The target is peptide methionine sulfoxide reductase MsrA from a Chloroflexota bacterium.

Target sequence: MNSAINKLATFAAGCFWGAEESYRTLKGVFSTRVGYMGGRINNPTDHDLHHGGFAEVVEVTYDPAQISYEQLLDVFWHSHNPTISNPGGLERSAIFFHDAEQKAAIEKSKGIVQANFQKAIATEIEPATQFHLADEHHQQYLYKHGLATCEVK

Starting binder: MEKEELIKELRKFLKALEELAKDEKDKRILKGIDEPFLEEVVDDPELARKMTSLFRNMIGRAELENPKDSEKIKELKKAFKRFVELLREYLQ

This is the structural model for those sequences.
Amino acid sequence: MNSAINKLATFAAGCFWGAEESYRTLKGVFSTRVGYMGGRINNPTDHDLHHGGFAEVVEVTYDPAQISYEQLLDVFWHSHNPTISNPGGLERSAIFFHDAEQKAAIEKSKGIVQANFQKAIATEIEPATQFHLADEHHQQYLYKHGLATCEVK
Amino acid sequence: MEKEELIKELRKFLKALEELAKDEKDKRILKGIDEPFLEEVVDDPELARKMTSLFRNMIGRAELENPKDSEKIKELKKAFKRFVELLREYLQ
Repeated sequence: MNSAINKLATFAAGCFWGAEESYRTLKGVFSTRVGYMGGRINNPTDHDLHHGGFAEVVEVTYDPAQISYEQLLDVFWHSHNPTISNPGGLERSAIFFHDAEQKAAIEKSKGIVQANFQKAIATEIEPATQFHLADEHHQQYLYKHGLATCEVK
Repeated sequence: MEKEELIKELRKFLKALEELAKDEKDKRILKGIDEPFLEEVVDDPELARKMTSLFRNMIGRAELENPKDSEKIKELKKAFKRFVELLREYLQ
């Protein structure tokens, strides 16, 4: 009974290899998976995943008693340059919210962090849709290839 | 384009990026990249696409982390564009 209250958070912050590593070792994060979200094709092929308007995402399973969604958002805003617009692009900046509380937190945090950027934040804010799991070789890629060796419980 | 010249340009870019990177995870990733990995990257189109995407994110962070070093950031971006151009020719 070590995961009684788990929540999902889904972030698109460019290449999902790097995005996953930003979250994988955080205290309160139980697991991460990388995949695709935001396209309009059901049961997409590999071609569709790369050309069908999907974003590369990291899906974060976390314990809200140990790490807040707001703390996960802080990681998001510092993990990439969110002022770079890439509409429809596979490596775009986006946050996929799973409920109204997450949506409200995103809007609030965006308003606060905008002061840190010279350009307008271009991050897309969308409801979460079907998560399409990437192939196993993409999971924990940086860790598996010895490019991220830090382990944090 | 000779593979050795492409790797030389990639190393030049990576050295410039490492000098500007302040994010500890970026610094660890950059220090962990070795010659066999660089050779693999330039020969595999999918790996090349993923790694250039990762480097682009690192450049973005380096720009945010170094607001007073605009000239160094411009040179870093120029080196990256040069590498990507040569990579595209090599992989065609």

Nothing here is measured: all structures and effects on binding are predictions.

The first step is p.Lys25Ser in the binder's second helix, and predicted binding stays about level. Lysine donates a hydrogen bond to the backbone of target Ser22, while the shorter serine only grazes target Glu21. That bond appears dispensable, and the starting design remains the reference.

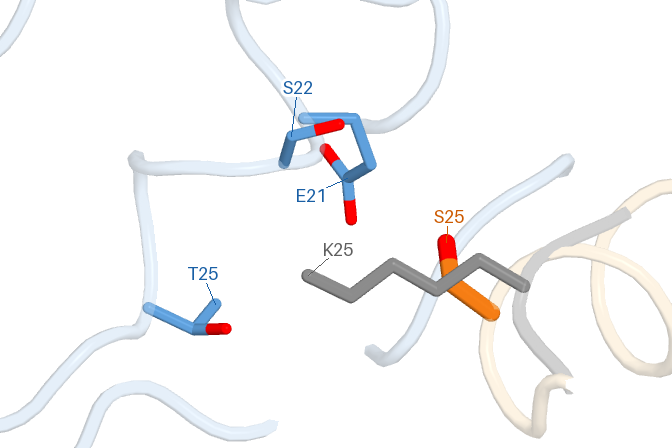
The site of p.Lys25Ser, with the old side chain in gray, the new one in orange, and target Glu21, Ser22 and Thr25 in blue. Each close-up shows one of several predicted models, with close polar atoms joined by dashes; only those that persist from model to model count as bonds in the text.

Placed in the reference, p.Ser53Ile leaves modelled binding roughly where it was. In the binder's fourth helix, serine hydrogen-bonds to target Glu91. Isoleucine cannot, but it still rests against Glu91 and also meets target Cys15, so added packing may offset the lost bond.

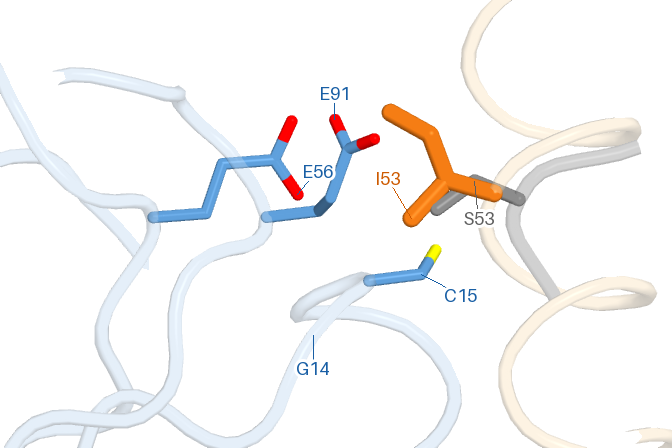
The site of p.Ser53Ile, with target Gly14, Cys15, Glu56 and Glu91.

For p.Arg56Pro, the predicted result is a loss of binding. Arginine forms a salt bridge with target Glu91, whereas proline makes no lasting contact. Proline also lacks the backbone NH that the middle of a helix needs, so distortion of the fourth helix could matter as much as the missing charge.

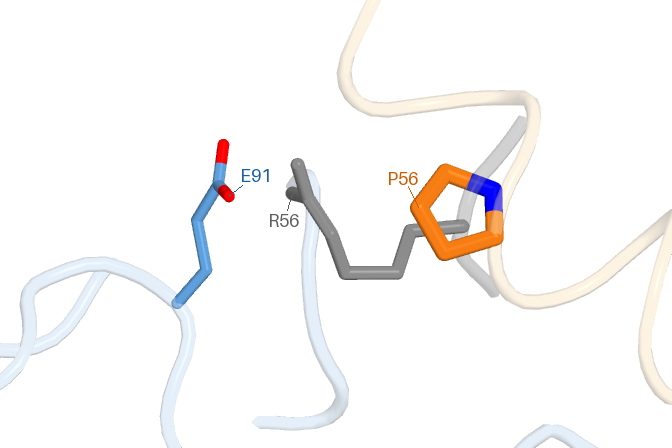
The site of p.Arg56Pro, with target Glu91.

After p.Leu54Ser, computed affinity falls sharply. Leucine, also on the fourth helix, packs against target Cys15, and with serine the complex has no reliable predicted arrangement. A small polar group probably cannot replace that nonpolar bulk.

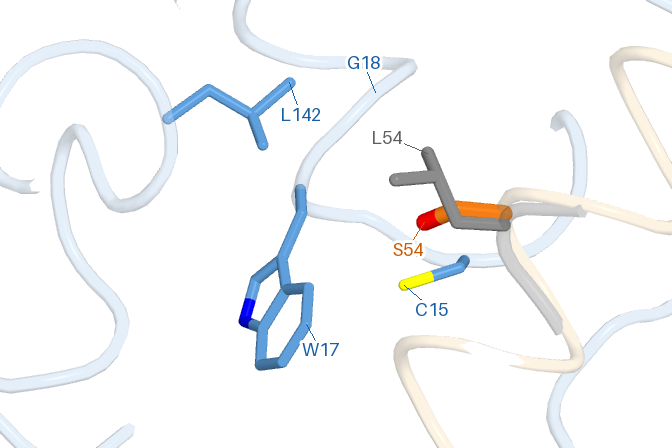
The site of p.Leu54Ser, with target Cys15, Trp17, Gly18 and Leu142.

With p.Asn57Glu, predicted binding holds about steady. Asparagine hydrogen-bonds to the backbone of target Ala13. Glutamate bonds to the backbone of target Cys15 and lies against it and Gly14, apparently trading one hold on this stretch for a comparable one.

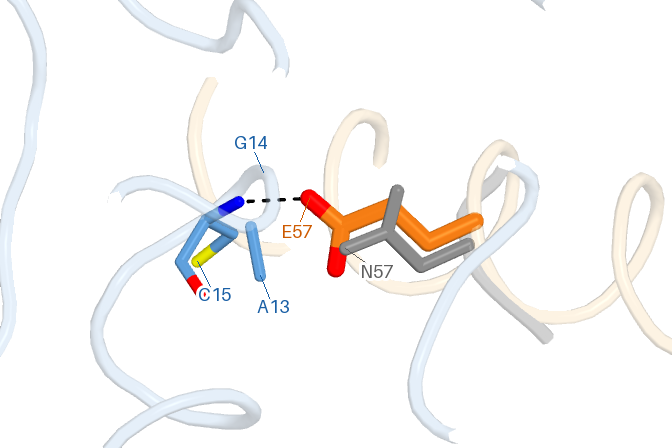
The site of p.Asn57Glu, with target Ala13, Gly14 and Cys15.

Introducing p.Lys25Arg shifts modelled binding unfavorably. Arginine keeps the positive charge and leans on target Glu21 and Ser22, but loses the hydrogen bond to the Ser22 backbone. Serine gives up that bond without penalty, so the bulky guanidinium group is the likelier problem.

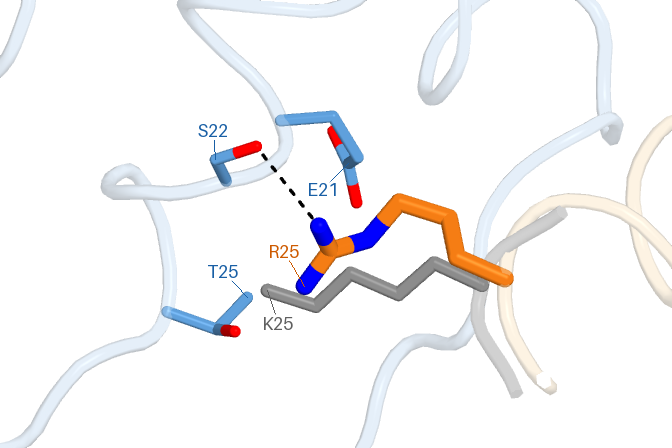
The site of p.Lys25Arg, with target Glu21, Ser22 and Thr25.

The prediction for p.Leu54Met is essentially no change in binding. Methionine preserves leucine's contact with target Cys15 and extends to target Leu142. A flexible hydrophobic side chain of similar size seems to do the same job, with no evident reward for the extra reach.

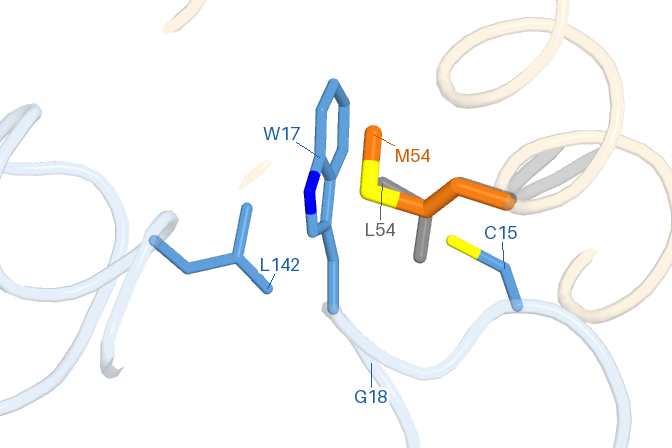
The site of p.Leu54Met, with target Cys15, Trp17, Gly18 and Leu142.

Expected affinity decreases with p.Ile29Asn. Isoleucine, on the binder's second helix, sits against target Leu142, while the asparagine variant cannot be placed on the target with confidence. A polar amide is presumably a poor partner for that greasy surface.

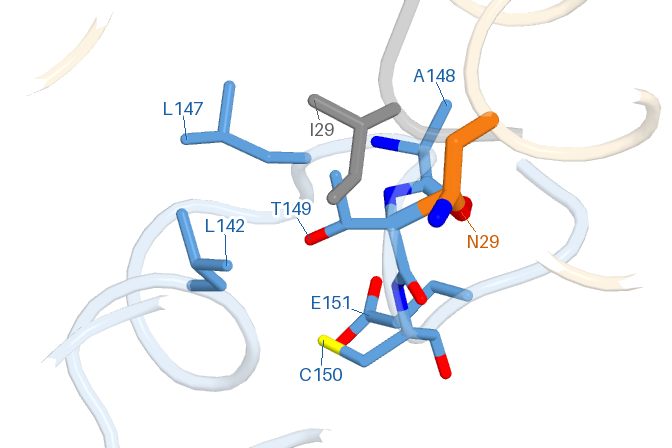
The site of p.Ile29Asn, with target Leu142 and the loop from Leu147 to Glu151.

With p.Leu54Lys, predicted binding drops steeply. Leucine's packing on target Cys15 gives way to an uncertain complex. Lysine is about as long as methionine, which points to its charged tip as the trouble, since burying a charge is costly.

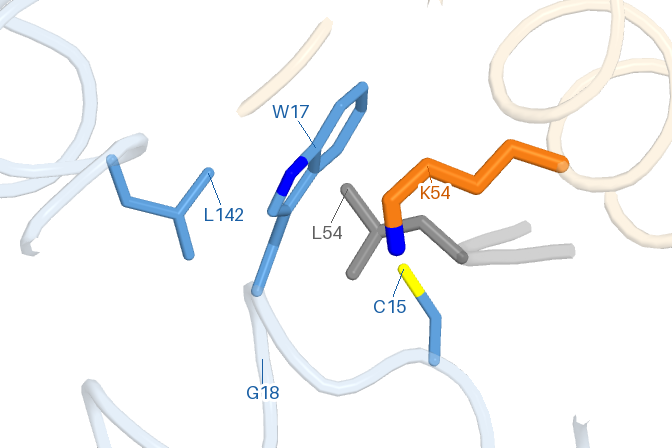
The site of p.Leu54Lys, with target Cys15, Trp17, Gly18 and Leu142.

Adding p.Leu64Val leaves modelled binding much as it was. Leucine, farther along the fourth helix, touches target Asn81 and Phe117, and the smaller valine keeps only Phe117. The nonpolar contact with the aromatic ring may be all this position needs.

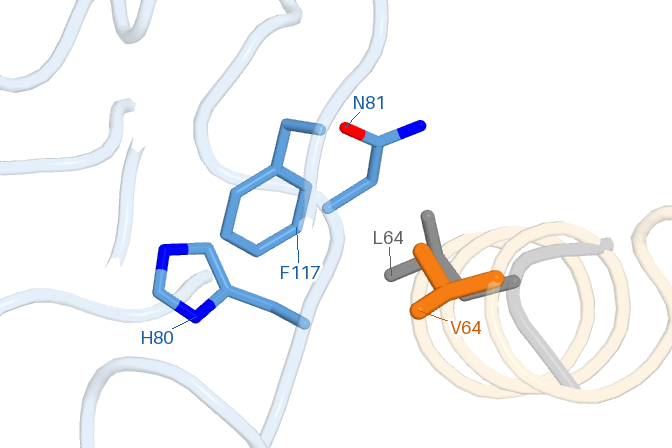
The site of p.Leu64Val, with target His80, Asn81 and Phe117.

For p.Gly60Met, the forecast is no real change in binding. Glycine just brushes target Asn81, while methionine settles against both His80 and Asn81. Meanwhile, the salt bridge from binder Arg56 to target Glu91 and the bond from binder Asn57 to target Ala13 disappear, so gains and losses may cancel.

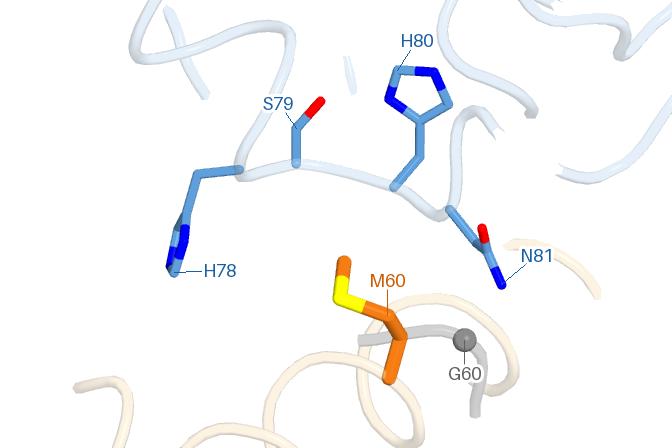
The site of p.Gly60Met, with target His78, Ser79, His80 and Asn81.

Computed affinity declines heavily after p.Leu54Thr. Where leucine packs on target Cys15, threonine yields no trustworthy binding geometry. Its methyl group is apparently too little for a site that seems to need a longer, nonpolar side chain.

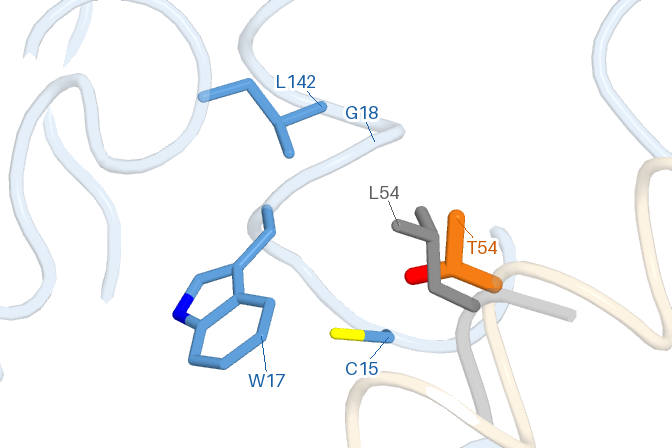
The site of p.Leu54Thr, with target Cys15, Trp17, Gly18 and Leu142.

With p.Glu63Pro, predicted binding stays about the same. Glutamate hardly touches target Asn81, and proline has no steady partner. Proline may be easier to accommodate here, later in the fourth helix. Binder Arg56 again loses its bridge to target Glu91 at no net cost, suggesting that p.Arg56Pro suffers from more than the missing bridge.

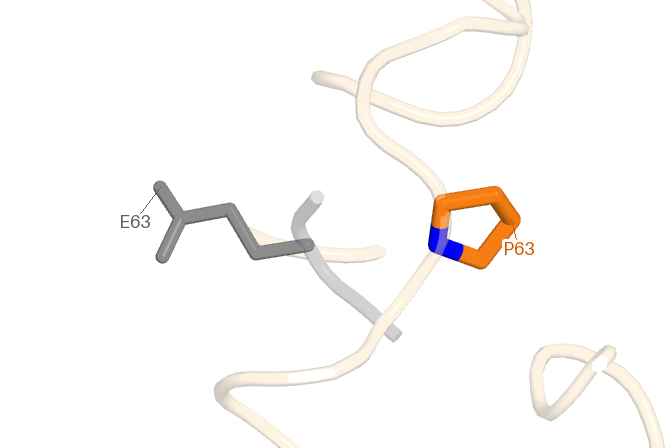
The site of p.Glu63Pro, with the old binder overlaid on the new pose and no target residue near enough to draw.

Placed in the reference, p.Leu54Arg shifts modelled binding strongly for the worse. No dependable complex emerges to replace the one in which leucine meets target Cys15. As with lysine, length does not seem to compensate for a charge at this position.

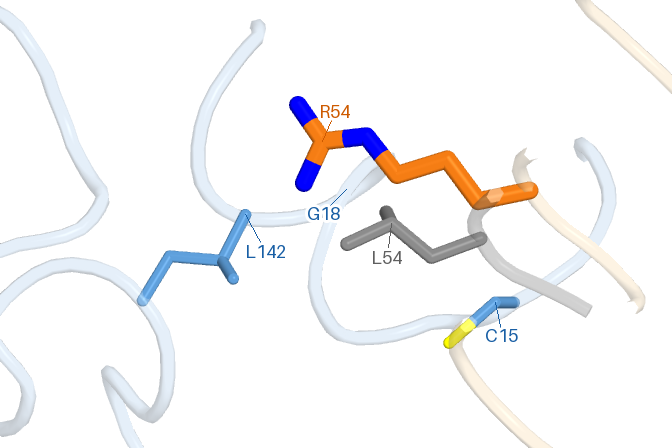
The site of p.Leu54Arg, with target Cys15, Gly18 and Leu142.

For p.Lys25Gln, the predicted result is a large gain in binding. Lysine's bond to the backbone of target Ser22 gives way to one between glutamine and the backbone of target Gly18, along with packing on Glu21. On the binder's fourth helix, Ser53 now meets target Cys15, and Asn57 adds contact with target Gly14 and a bond to the Cys15 backbone. A neutral, medium-length amide seems to fit where serine falls short and arginine is too bulky, perhaps seating the whole binder better. This design becomes the reference.

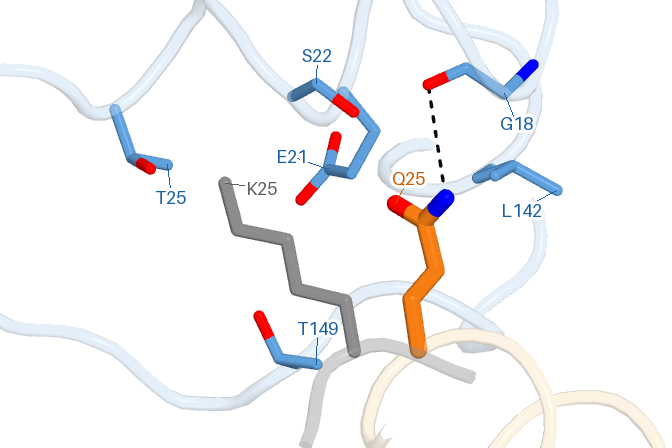
The site of p.Lys25Gln, with target Gly18, Glu21, Ser22, Thr25, Leu142 and Thr149.

Against the new reference, expected affinity is about maintained with p.Glu63Ala. Glutamate only skims target Asn81 and Lys119, and alanine holds no regular contact. Like the proline result, this suggests the side chain contributes little, and the mutation is not kept.

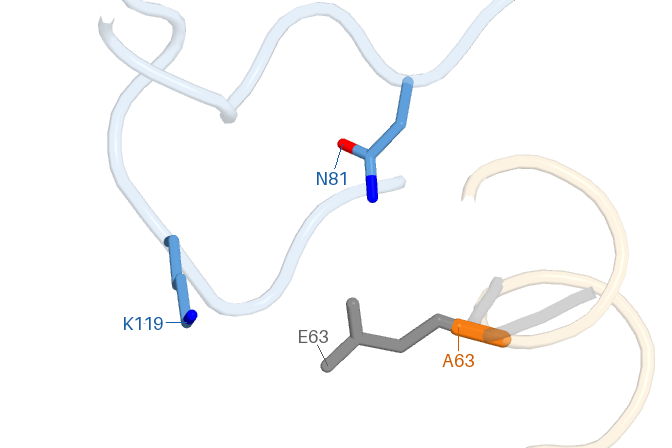
The site of p.Glu63Ala, with target Asn81 and Lys119.

With p.Glu46Ala, predicted binding goes up. Glutamate, early in the fourth helix, hydrogen-bonds to target His137, while alanine makes no persistent contact, so the contacts do not explain the gain. Alanine's preference for helices, or the removal of a charge that is costly to desolvate, might contribute. The mutation joins p.Lys25Gln in the reference.

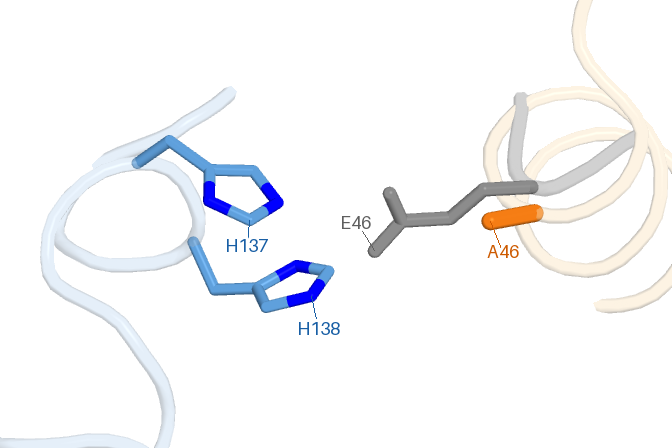
The site of p.Glu46Ala, with target His137 and His138.

Introducing p.Arg61Glu pushes modelled binding far down. Arginine, on the fourth helix, donates a hydrogen bond to the backbone of target Ser79 and packs on His80. Glutamate stays against both residues but loses the bond. The likely reason is that a carboxylate cannot donate to a backbone carbonyl and instead puts negative charge beside it.

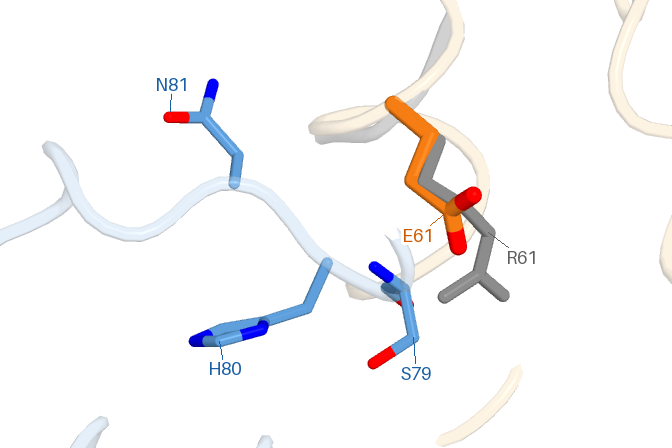
The site of p.Arg61Glu, with target Ser79, His80 and Asn81.

The best design overall is p.Lys25Gln + p.Glu46Ala, which has a confidently modelled interface and is predicted to bind far better than the starting binder.

Final binder: MEKEELIKELRKFLKALEELAKDEQDKRILKGIDEPFLEEVVDDPALARKMTSLFRNMIGRAELENPKDSEKIKELKKAFKRFVELLREYLQ

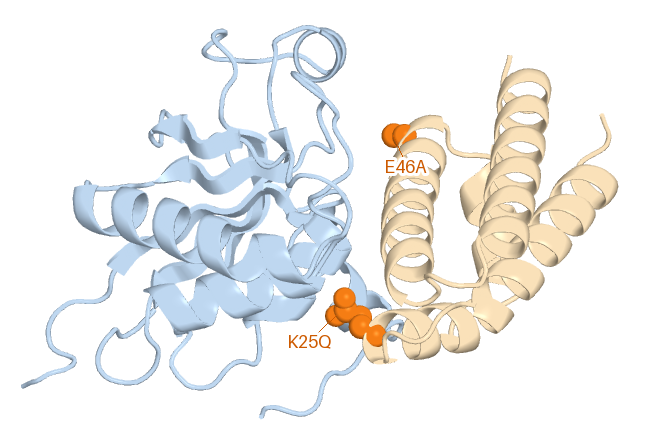
The final complex, with the target in pale blue, the binder in pale orange, and the mutated side chains Gln25 and Ala46 as orange spheres.

For this target, the predictions favor a binder anchored by its fourth helix and supported by its second. Binder position 54 calls for a sizeable hydrophobic side chain, leucine or methionine, against target Cys15, and position 29 does better with isoleucine than asparagine against target Leu142. The favored polar anchors reach the target's backbone: glutamine at binder position 25 to Gly18, and arginine at 61 to Ser79. At binder position 46, alanine is preferred to glutamate.

There is more freedom at binder positions 53, 57, 60, 63 and 64, where the mutations tried barely move predicted binding. Binder Leu47, Lys50 and Met51 cover target Trp17 in the final model, but their importance is untested. The predictions argue against small polar or positively charged residues at binder position 54, asparagine at 29, arginine at 25, proline at 56 and glutamate at 61.